Engineer: The target is the helicase ATP-binding domain of human chromodomain-helicase-DNA-binding protein 1-like: AQRFHCQNGCILGDEMGLGKTCQTIALFIYLAGRLNDEGPFLILCPLSVLSNWKEEMQRFAPGLSCVTYAGDKEERACLQQDLKQESRFHVLLTTYEICLKDASFLKSFPWSVLVVDEAHRLKNQSSLLHKTLSEFSVVFSLLLTGTPIQNSLQELYSLLSFVEPD

The starting nanobody, numbered sequentially along its chain, is: QVQLVESGGGLVQAGGSLRLSCAASRYIDNILIMAWFRRAPGKEREFVAAIYAGGGGTYYADSVKGRFTISRDHAKNTVSLQMNSLRPEDTAVYYCAIDIVRPRGRVLILEIYWGQGTRVTVSA

Structure prediction before any mutation:
């Protein structure tokens, strides 16, 4: 079982995007470089911030291979074929909705870190996404939230139940 | 409980240089990011510079790029900001920030520590 606690004191660079995205990417660099843990790492985010994640990965971690798993059903089928033949990637970036649609494919990977951006959305879709993700092989979970923890004690308890099956 | 203490602030003429330093109250071996922010009178805190401890490099705000250099002493767990070609617009209180990861069982906890700040005044 895995637990995640987020103390929301992110470094906020309004012009630079040095908040939760930057912290997450720094963690991946640390894991790959210092601990020889090259993943794979899974990032789930809303569609609205998918391109920002892609840009941040390219800017801050160009040495980490990042696959953007998105698109319509045909595009994703092509990506699945490519990944089955060439599964050498560090990070897979996708959305909540696509994760639910293609869960059988995505759960086939031995994820080292699962990142859920805007984790407050787990409350609104929590039973299905929560159940789906509980079937994934994940060593650590990282839940990112933009709200201060003081406003979300019940959100924290909900997120803890997600990562702690006991 | 980690406390961060900045030093090296002061009064300097435009065109001059200062070096800020930030020390932690104890050694921290799980640092992800070390950064500097600043707050000018009447303004919001803004990003200045960051260094990724895991080898991801350095990053600077556009307003200071080429003039400021962030560096880290790995052995002493300190971060410094060399500020050259200072301008009156650089007048602010400068804050050190350190982002760490702490595993707790099978959960990763991310924490950010902030210093109390050191004042930099650049006279025309």
């Amino acid at each position: 079982a895995q637990r995640f606690h987020c103390q929301n004191g992110c470094i906020l660079g309004d012009e630079m995007g040095l908040g939760k995205t930057c912290q997450t990417i720094a963690l991946f660099i640390y894991l790959a470089g210092r601990l020889n843990d090259e993943g794979p790492f899974l990032i789930l985010c809303p569609l609205s911030v998918l391109s920002n994640w892609k840009e941040e990965m390219q800017r801050f971690a160009p040495g980490l291979s990042c696959v953007t798993y998105a698109g319509d059903k045909e595009e994703r089928a092509c990506l699945q074929q490519d990944l089955k033949q060439e599964s050498r990637f560090h990070v897979l970036l996708t959305t909540y909705e696509i994760c639910l649609k293609d869960a059988s494919f995505l759960k086939s990977f031995p994820w080292s870190v699962l990142v859920v951006d805007e984790a407050h959305r787990l409350k609104n879709q929590s039973s299905l996404l929560h159940k789906t993700l509980s079937e994934f092989s994940v060593v650590f979970s990282l839940l990112l939230t933009g709200t201060p923890i003081q406003n979300s004690l019940q959100e924290l308890y909900s997120l803890l139940s997600f990562v702690e099956p006991d | 409980q980690v406390q961060l203490v900045e030093s090296g602030g002061g009064l300097v003429q435009a065109g001059g240089s200062l070096r800020l330093s930030c020390a932690a109250s104890r050694y921290i071996d799980n640092i992800l990011i070390m950064a500097w922010f600043r707050r000018a009178p009447g303004k919001e805190r803004e990003f200045v510079a960051a260094i990724y401890a895991g080898g991801g490099g350095t990053y600077y705000a556009d307003s200071v790029k080429g003039r400021f250099t962030i560096s880290r002493d790995h052995a002493k767990n300190t971060v410094s900001l060399q500020m050259n070609s200072l301008r009156p617009e650089d007048t602010a209180v400068y804050y050190c920030a350190i982002d760490i990861v702490r595993p707790r069982g099978r959960v990763l906890i991310l924490e950010i520590y902030w210093g109390q700040g050191t004042r930099v005044t650049v006279s025309a």

Analyst: Every structure and outcome here is a computational prediction, and none comes from an assay.

Engineer: The first round replaces the binder's Y with F at position 52, in CDR2. Is the variant a stronger binder than the starting design?

Analyst: Yes, it is predicted to be far stronger, and it becomes the current lead. The ring keeps its contacts with target C22, I29 and F60 and adds A26, which binder L32 leaves as the pose shifts. This nonpolar patch probably suits a ring without a hydroxyl, a group that is costly to bury unpaired.

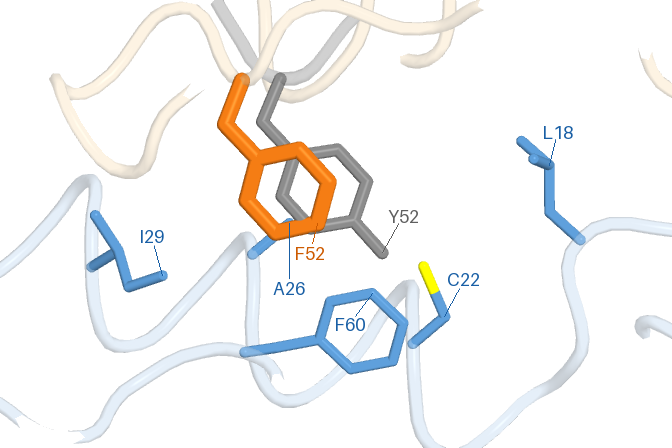
Y to F at position 52, with the old side chain gray, the new one orange, and target C22, A26, I29 and F60 blue. Throughout, dashed lines are the polar contacts of just the one model drawn; the discussion ignores those that don't recur across predictions.

Engineer: Does G to H at position 105, in CDR3, hurt binding?

Analyst: No, predicted binding is essentially unchanged, so G stays. Either residue only grazes target F140 and E164, so the added ring seems to find little to hold.

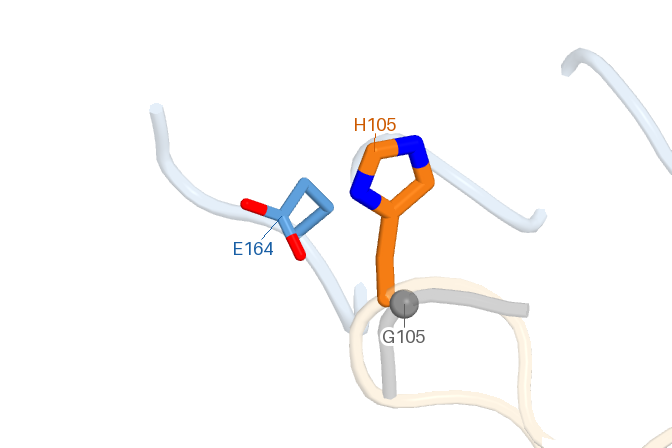
G to H at position 105, with target E164.

Engineer: Would one anticipate weaker binding than the current lead's from N to M at position 30, in CDR1?

Analyst: No, comparable binding is predicted, and N stays. Its hydrogen bond to target Y30 gives way to a glancing contact. That bond may be worth little, or the accompanying shift in pose may compensate.

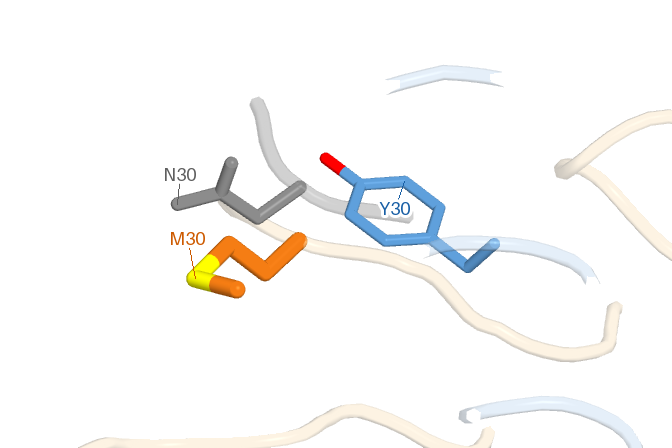
N to M at position 30, with target Y30.

Engineer: Do G to V at position 54, in CDR2, and V to F at position 107, in CDR3, make a stronger binder?

Analyst: Yes, the pair is predicted to bind more strongly, and both enter the current lead. The old residues only skimmed the surface. Now V54 rests against target I29, Y30 and G33, and F107 against target S141, L143, L160 and V163. Both plausibly bury more nonpolar surface, though this round cannot divide the credit.

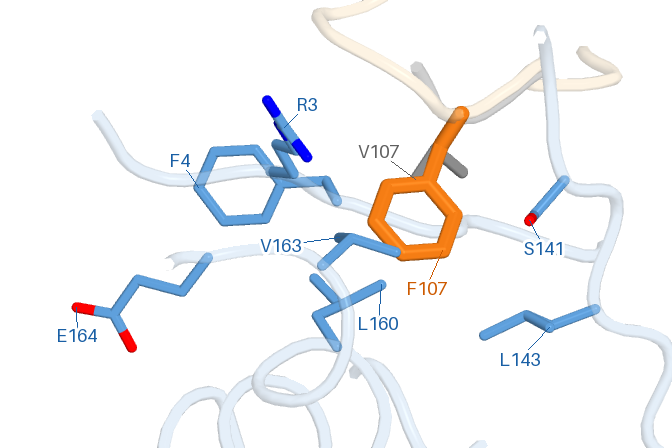
V to F at position 107, with target S141, L143, L160 and V163.

Engineer: Do A to V at position 97 and R to W at position 104, both in CDR3, hurt binding?

Analyst: Yes, they hurt predicted binding, and neither is kept. Neither old residue had a lasting contact, whereas V97 brushes target M16 and W104 lies against target A1 and L156. However, the binder moves and its D99 loses a hydrogen bond to target Q23. The rearrangement may cost more than the new contacts repay.

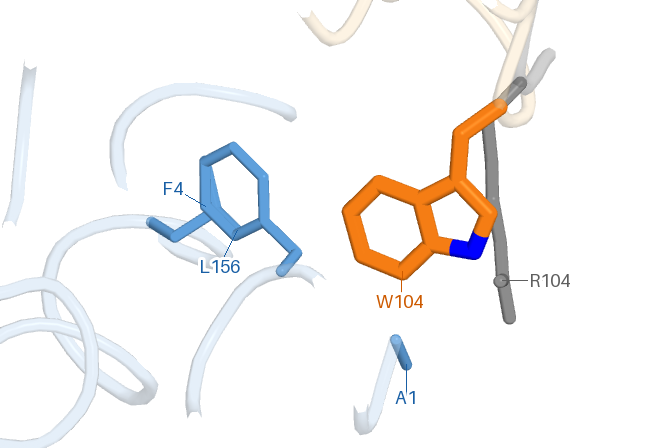
R to W at position 104, with target A1, F4 and L156.

Engineer: Would one anticipate weaker binding from D to I at position 29, in CDR1, with V to I at position 54?

Analyst: Yes, weaker binding is predicted, so the current lead stands. Position 29 stays at the fringe of target Y30 and R34. I54 keeps valine's partners and adds target R34, but binder F47 and Y59 come away from target M16. The extra bulk may tilt the binder, though either replacement could be responsible.

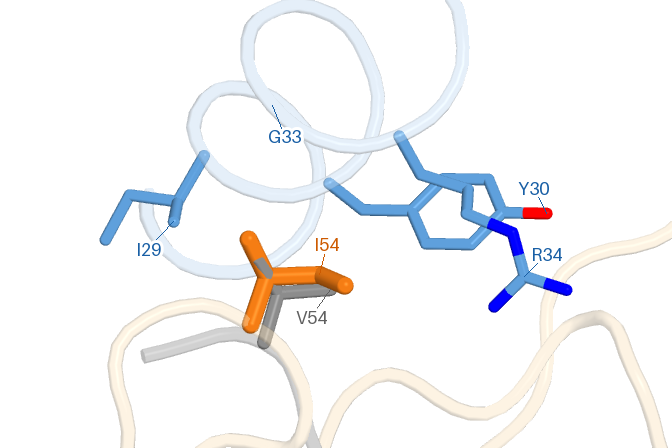
V to I at position 54, with target I29, Y30, G33 and R34.

Engineer: Is a variant with V to D at position 54 and R to E at position 106, in CDR3, a stronger binder?

Analyst: No, it is predicted to be weaker and is dropped. D54 forms a salt bridge with target R34 but gives up the packing against I29, Y30 and G33. E106 retains the backbone hydrogen bond to target S141 and adds contact with F162. One possible reading is that the salt bridge is a poor exchange for nonpolar packing.

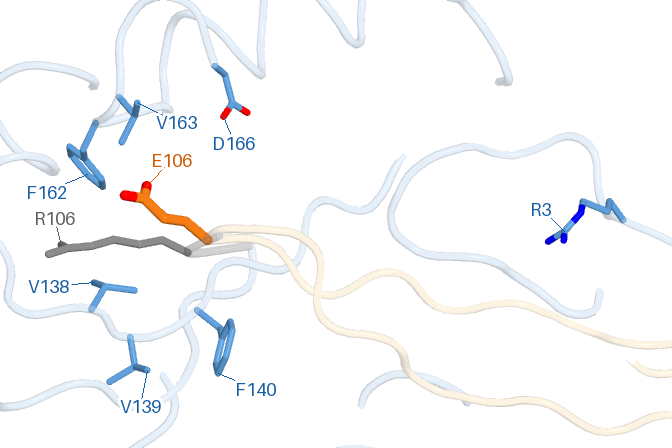
R to E at position 106, with target F140, F162 and V163.

Engineer: Does D to W at position 29, together with V to M at position 54, hurt binding?

Analyst: Yes, predicted binding falls sharply, and both are discarded. W29 reaches target Y30 and R34 no better than D did. M54 trades target I29 for R34, and binder F47 and Y59 again leave target M16. The longer side chain may fit poorly, but its effect is not separated from the tryptophan's.

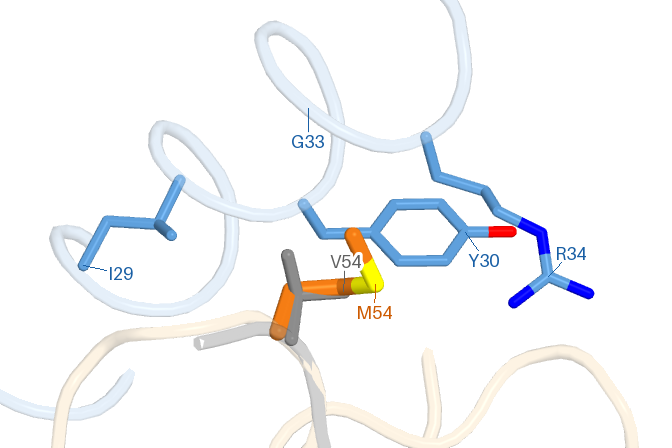
V to M at position 54, with target I29, Y30, G33 and R34.

Engineer: Would one expect F to H at position 107 and I to T at position 112, both in CDR3, to weaken binding?

Analyst: No, comparable binding is expected, and the current lead stays. H107 leaves target L143, L160 and V163 for F4, Y157 and F162, hydrogen bonding to S141, Y157 and the F162 backbone. T112 exchanges target N8 for I11 and a hydrogen bond to the G9 backbone. The new polar contacts may offset the lost packing.

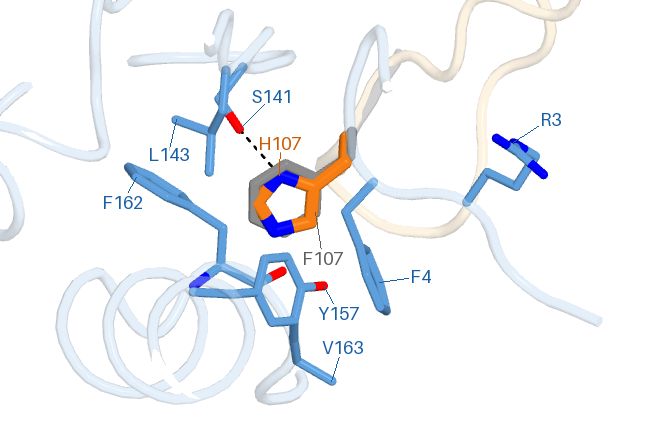
F to H at position 107, with target F4, S141, L143, Y157 and F162.

Engineer: Does F to V at position 107, alone, give a stronger binder?

Analyst: No, a weaker one is predicted, so F stays. Valine still meets target L143, L160 and V163 but loses S141, and binder F47 and Y59 slip off target M16. This reversal shows that F107 contributes when V54 is present, probably by filling its site more fully.

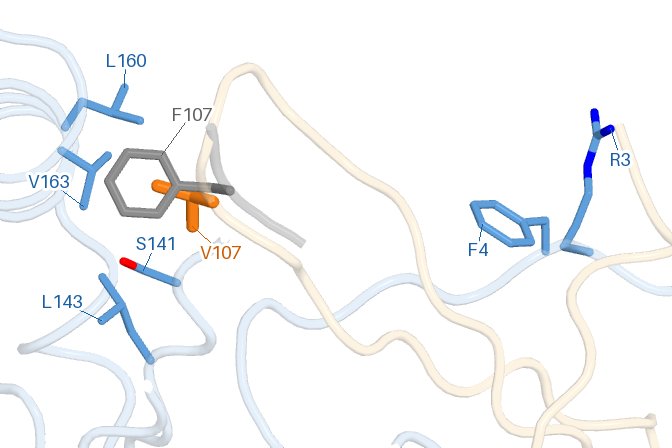
F to V at position 107, with target S141, L143, L160 and V163.

Engineer: Does D to S at position 99, in CDR3, hurt binding?

Analyst: No, it is predicted to help slightly, and it joins the current lead. Both residues touch target Q23 and hydrogen bond to it, while binder I112 now also reaches target L18 and Q23. Serine may supply the same bond without the cost of partly burying a charge.

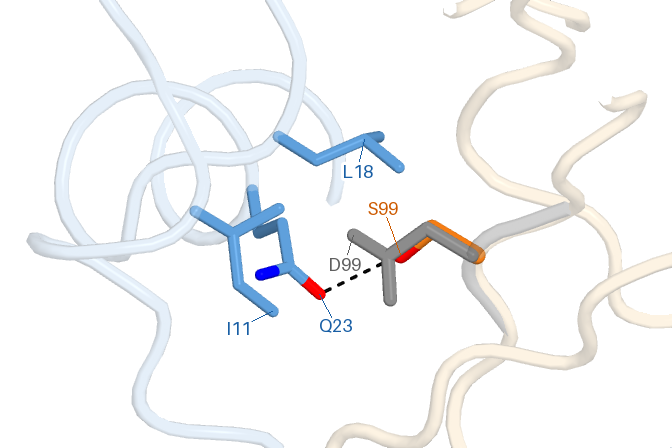
D to S at position 99, with target I11, L18 and Q23.

Engineer: Would one anticipate weaker binding from F to M at position 52 with R to Q at position 102, in CDR3?

Analyst: No, the prediction is comparable, and neither is adopted. M52 holds target A26 and F60 but loses C22 and I29, while position 102 has no consistent partner either way. Gains elsewhere, including a hydrogen bond from the backbone of binder D29 to target Y30, may make up the difference.

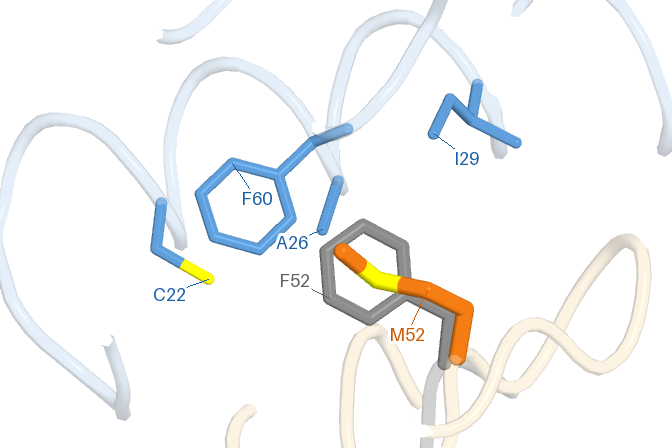
F to M at position 52, with target C22, A26, I29 and F60.

Engineer: Is the variant with F to N at position 52 and I to D at position 112 a stronger binder?

Analyst: No, it is predicted to be far weaker and is set aside. N52 loses target C22 and F60 and scarcely reaches A26 and I29. D112 leaves target N8, L18 and Q23 for M16 and a salt bridge with R3, close to the like charge of E15. Lost nonpolar packing is a likely cause, but this round cannot say at which position.

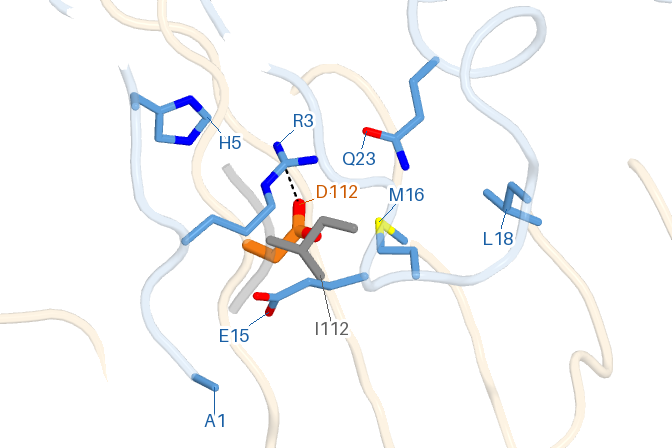
I to D at position 112, with target R3, E15, M16, L18 and Q23.

Engineer: Do F to L at position 52 and E to Y at position 111, in CDR3, hurt binding?

Analyst: No, computed binding is essentially unchanged, and the current lead remains. L52 keeps only faint contact with target A26 and I29. Y111 settles against target Q2, whereas E only brushed Q23. That gain or the altered pose may balance the loss of the phenyl ring.

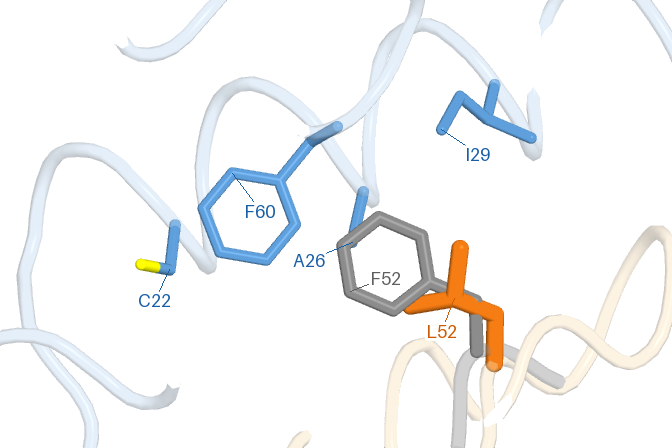
F to L at position 52, with target C22, A26, I29 and F60.

Engineer: Would one anticipate weaker binding from I to D at position 112 by itself?

Analyst: No, comparable binding is predicted, and isoleucine stays. Its packing against target N8, L18 and Q23 gives way to light contact with Q2, H5, L18 and Q23, at little apparent cost. The earlier large loss therefore points to N52, alone or in combination with D112.

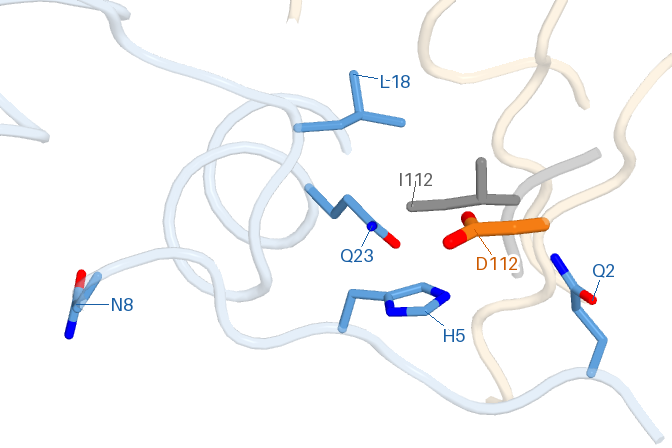
I to D at position 112, with target Q2, H5, N8, L18 and Q23.

Engineer: Does A to L at position 97 make a stronger binder?

Analyst: No, it is predicted to be weaker, so A stays. Leucine, like alanine, hardly reaches target L18. Meanwhile the pose changes, and binder A35, F47 and V101 lose target L18, G17 and Y30, respectively. Bulk at the base of CDR3 may disturb how the binder sits.

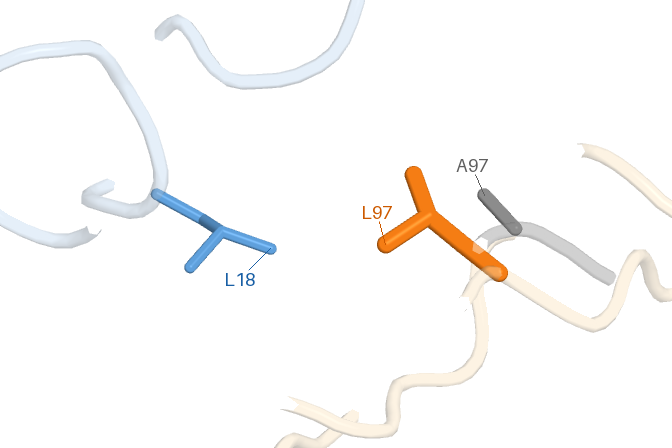
A to L at position 97, with target L18.

Engineer: Does V to Y at position 54 hurt binding?

Analyst: No, modelled binding is about the same, and V is retained. Tyrosine gives up target I29 and Y30, lies against G33 and R34, and hydrogen bonds to the G33 backbone. That bond may compensate, so size alone cannot explain the earlier losses involving this position.

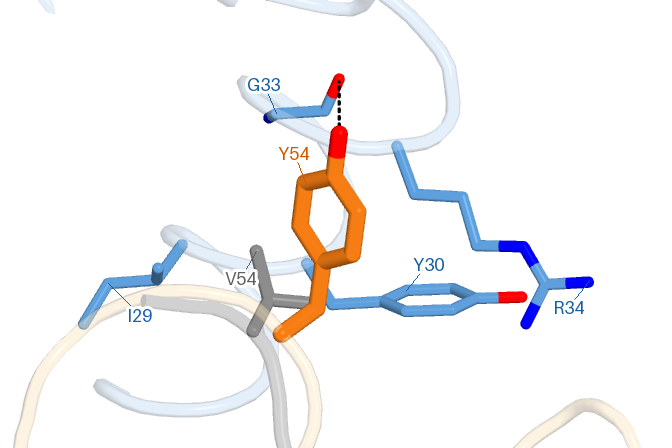
V to Y at position 54, with target I29, Y30, G33 and R34.

Engineer: Would one anticipate weaker binding from F to M at position 52 with R to T at position 106?

Analyst: Yes, slightly weaker binding is predicted, and neither is kept. M52 again loses target C22 and I29. T106 preserves the backbone bond to target S141 and adds hydrogen bonds to E164, while binder I112 loses target L18. These mixed changes do not clearly explain the small decline.

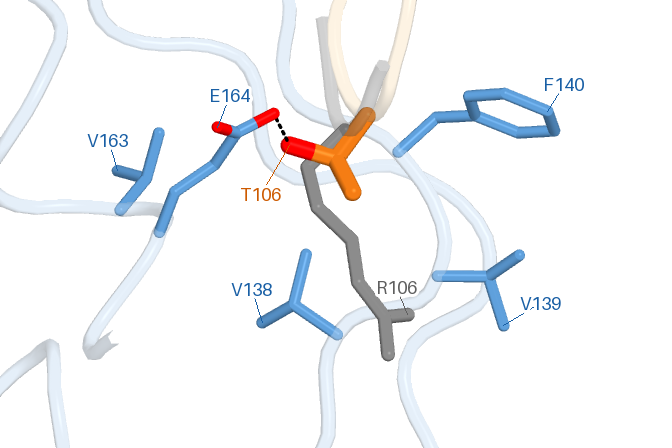
R to T at position 106, with target F140, V163 and E164.

Engineer: Which design comes out best overall?

Analyst: The current lead, predicted to bind far better than the start, with a confidently modelled interface. It carries Y to F at position 52, G to V at position 54, D to S at position 99 and V to F at position 107.

Its sequence is: QVQLVESGGGLVQAGGSLRLSCAASRYIDNILIMAWFRRAPGKEREFVAAIFAVGGGTYYADSVKGRFTISRDHAKNTVSLQMNSLRPEDTAVYYCAISIVRPRGRFLILEIYWGQGTRVTVSA

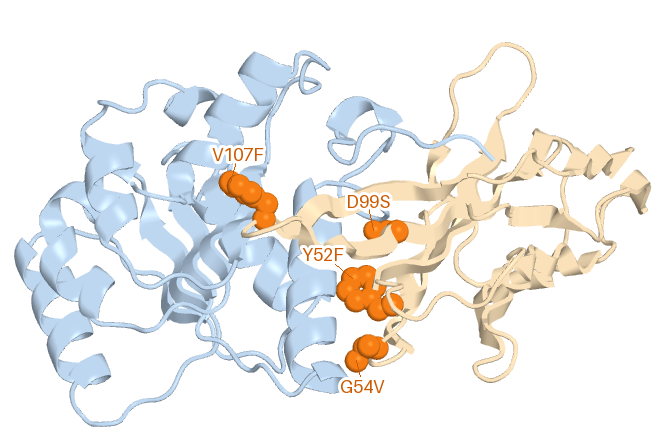
The whole final complex, with the target pale blue, the binder pale orange and the side chains that differ from the start as orange spheres.

Engineer: What does this target want from a binder?

Analyst: The predictions favor well-fitted nonpolar side chains. Phenylalanine suits binder position 52, against target C22, A26, I29 and F60, although M and L are tolerated in some pairings. At 107, facing target L143 and L160, F does better than V, and a hydrogen-bonding H holds level alongside T112. Position 54 accepts V or Y beside target G33, and 99 slightly prefers neutral S to D against target Q23.

Binder L32 and I33 also cover the target helix around A26, and binder R106 and L108 pair backbones with target S141, though no round isolates the worth of those contacts. Replacements at binder 30, 105 and 112 make little difference on their own.

The predictions argue against Y at 52, probably N there too, and a bulky L in place of A97. Variants with I, M or D at 54 also fare worse, though always with a second replacement. A new salt bridge or hydrogen bond is no assurance of better predicted binding when existing packing is lost to make it.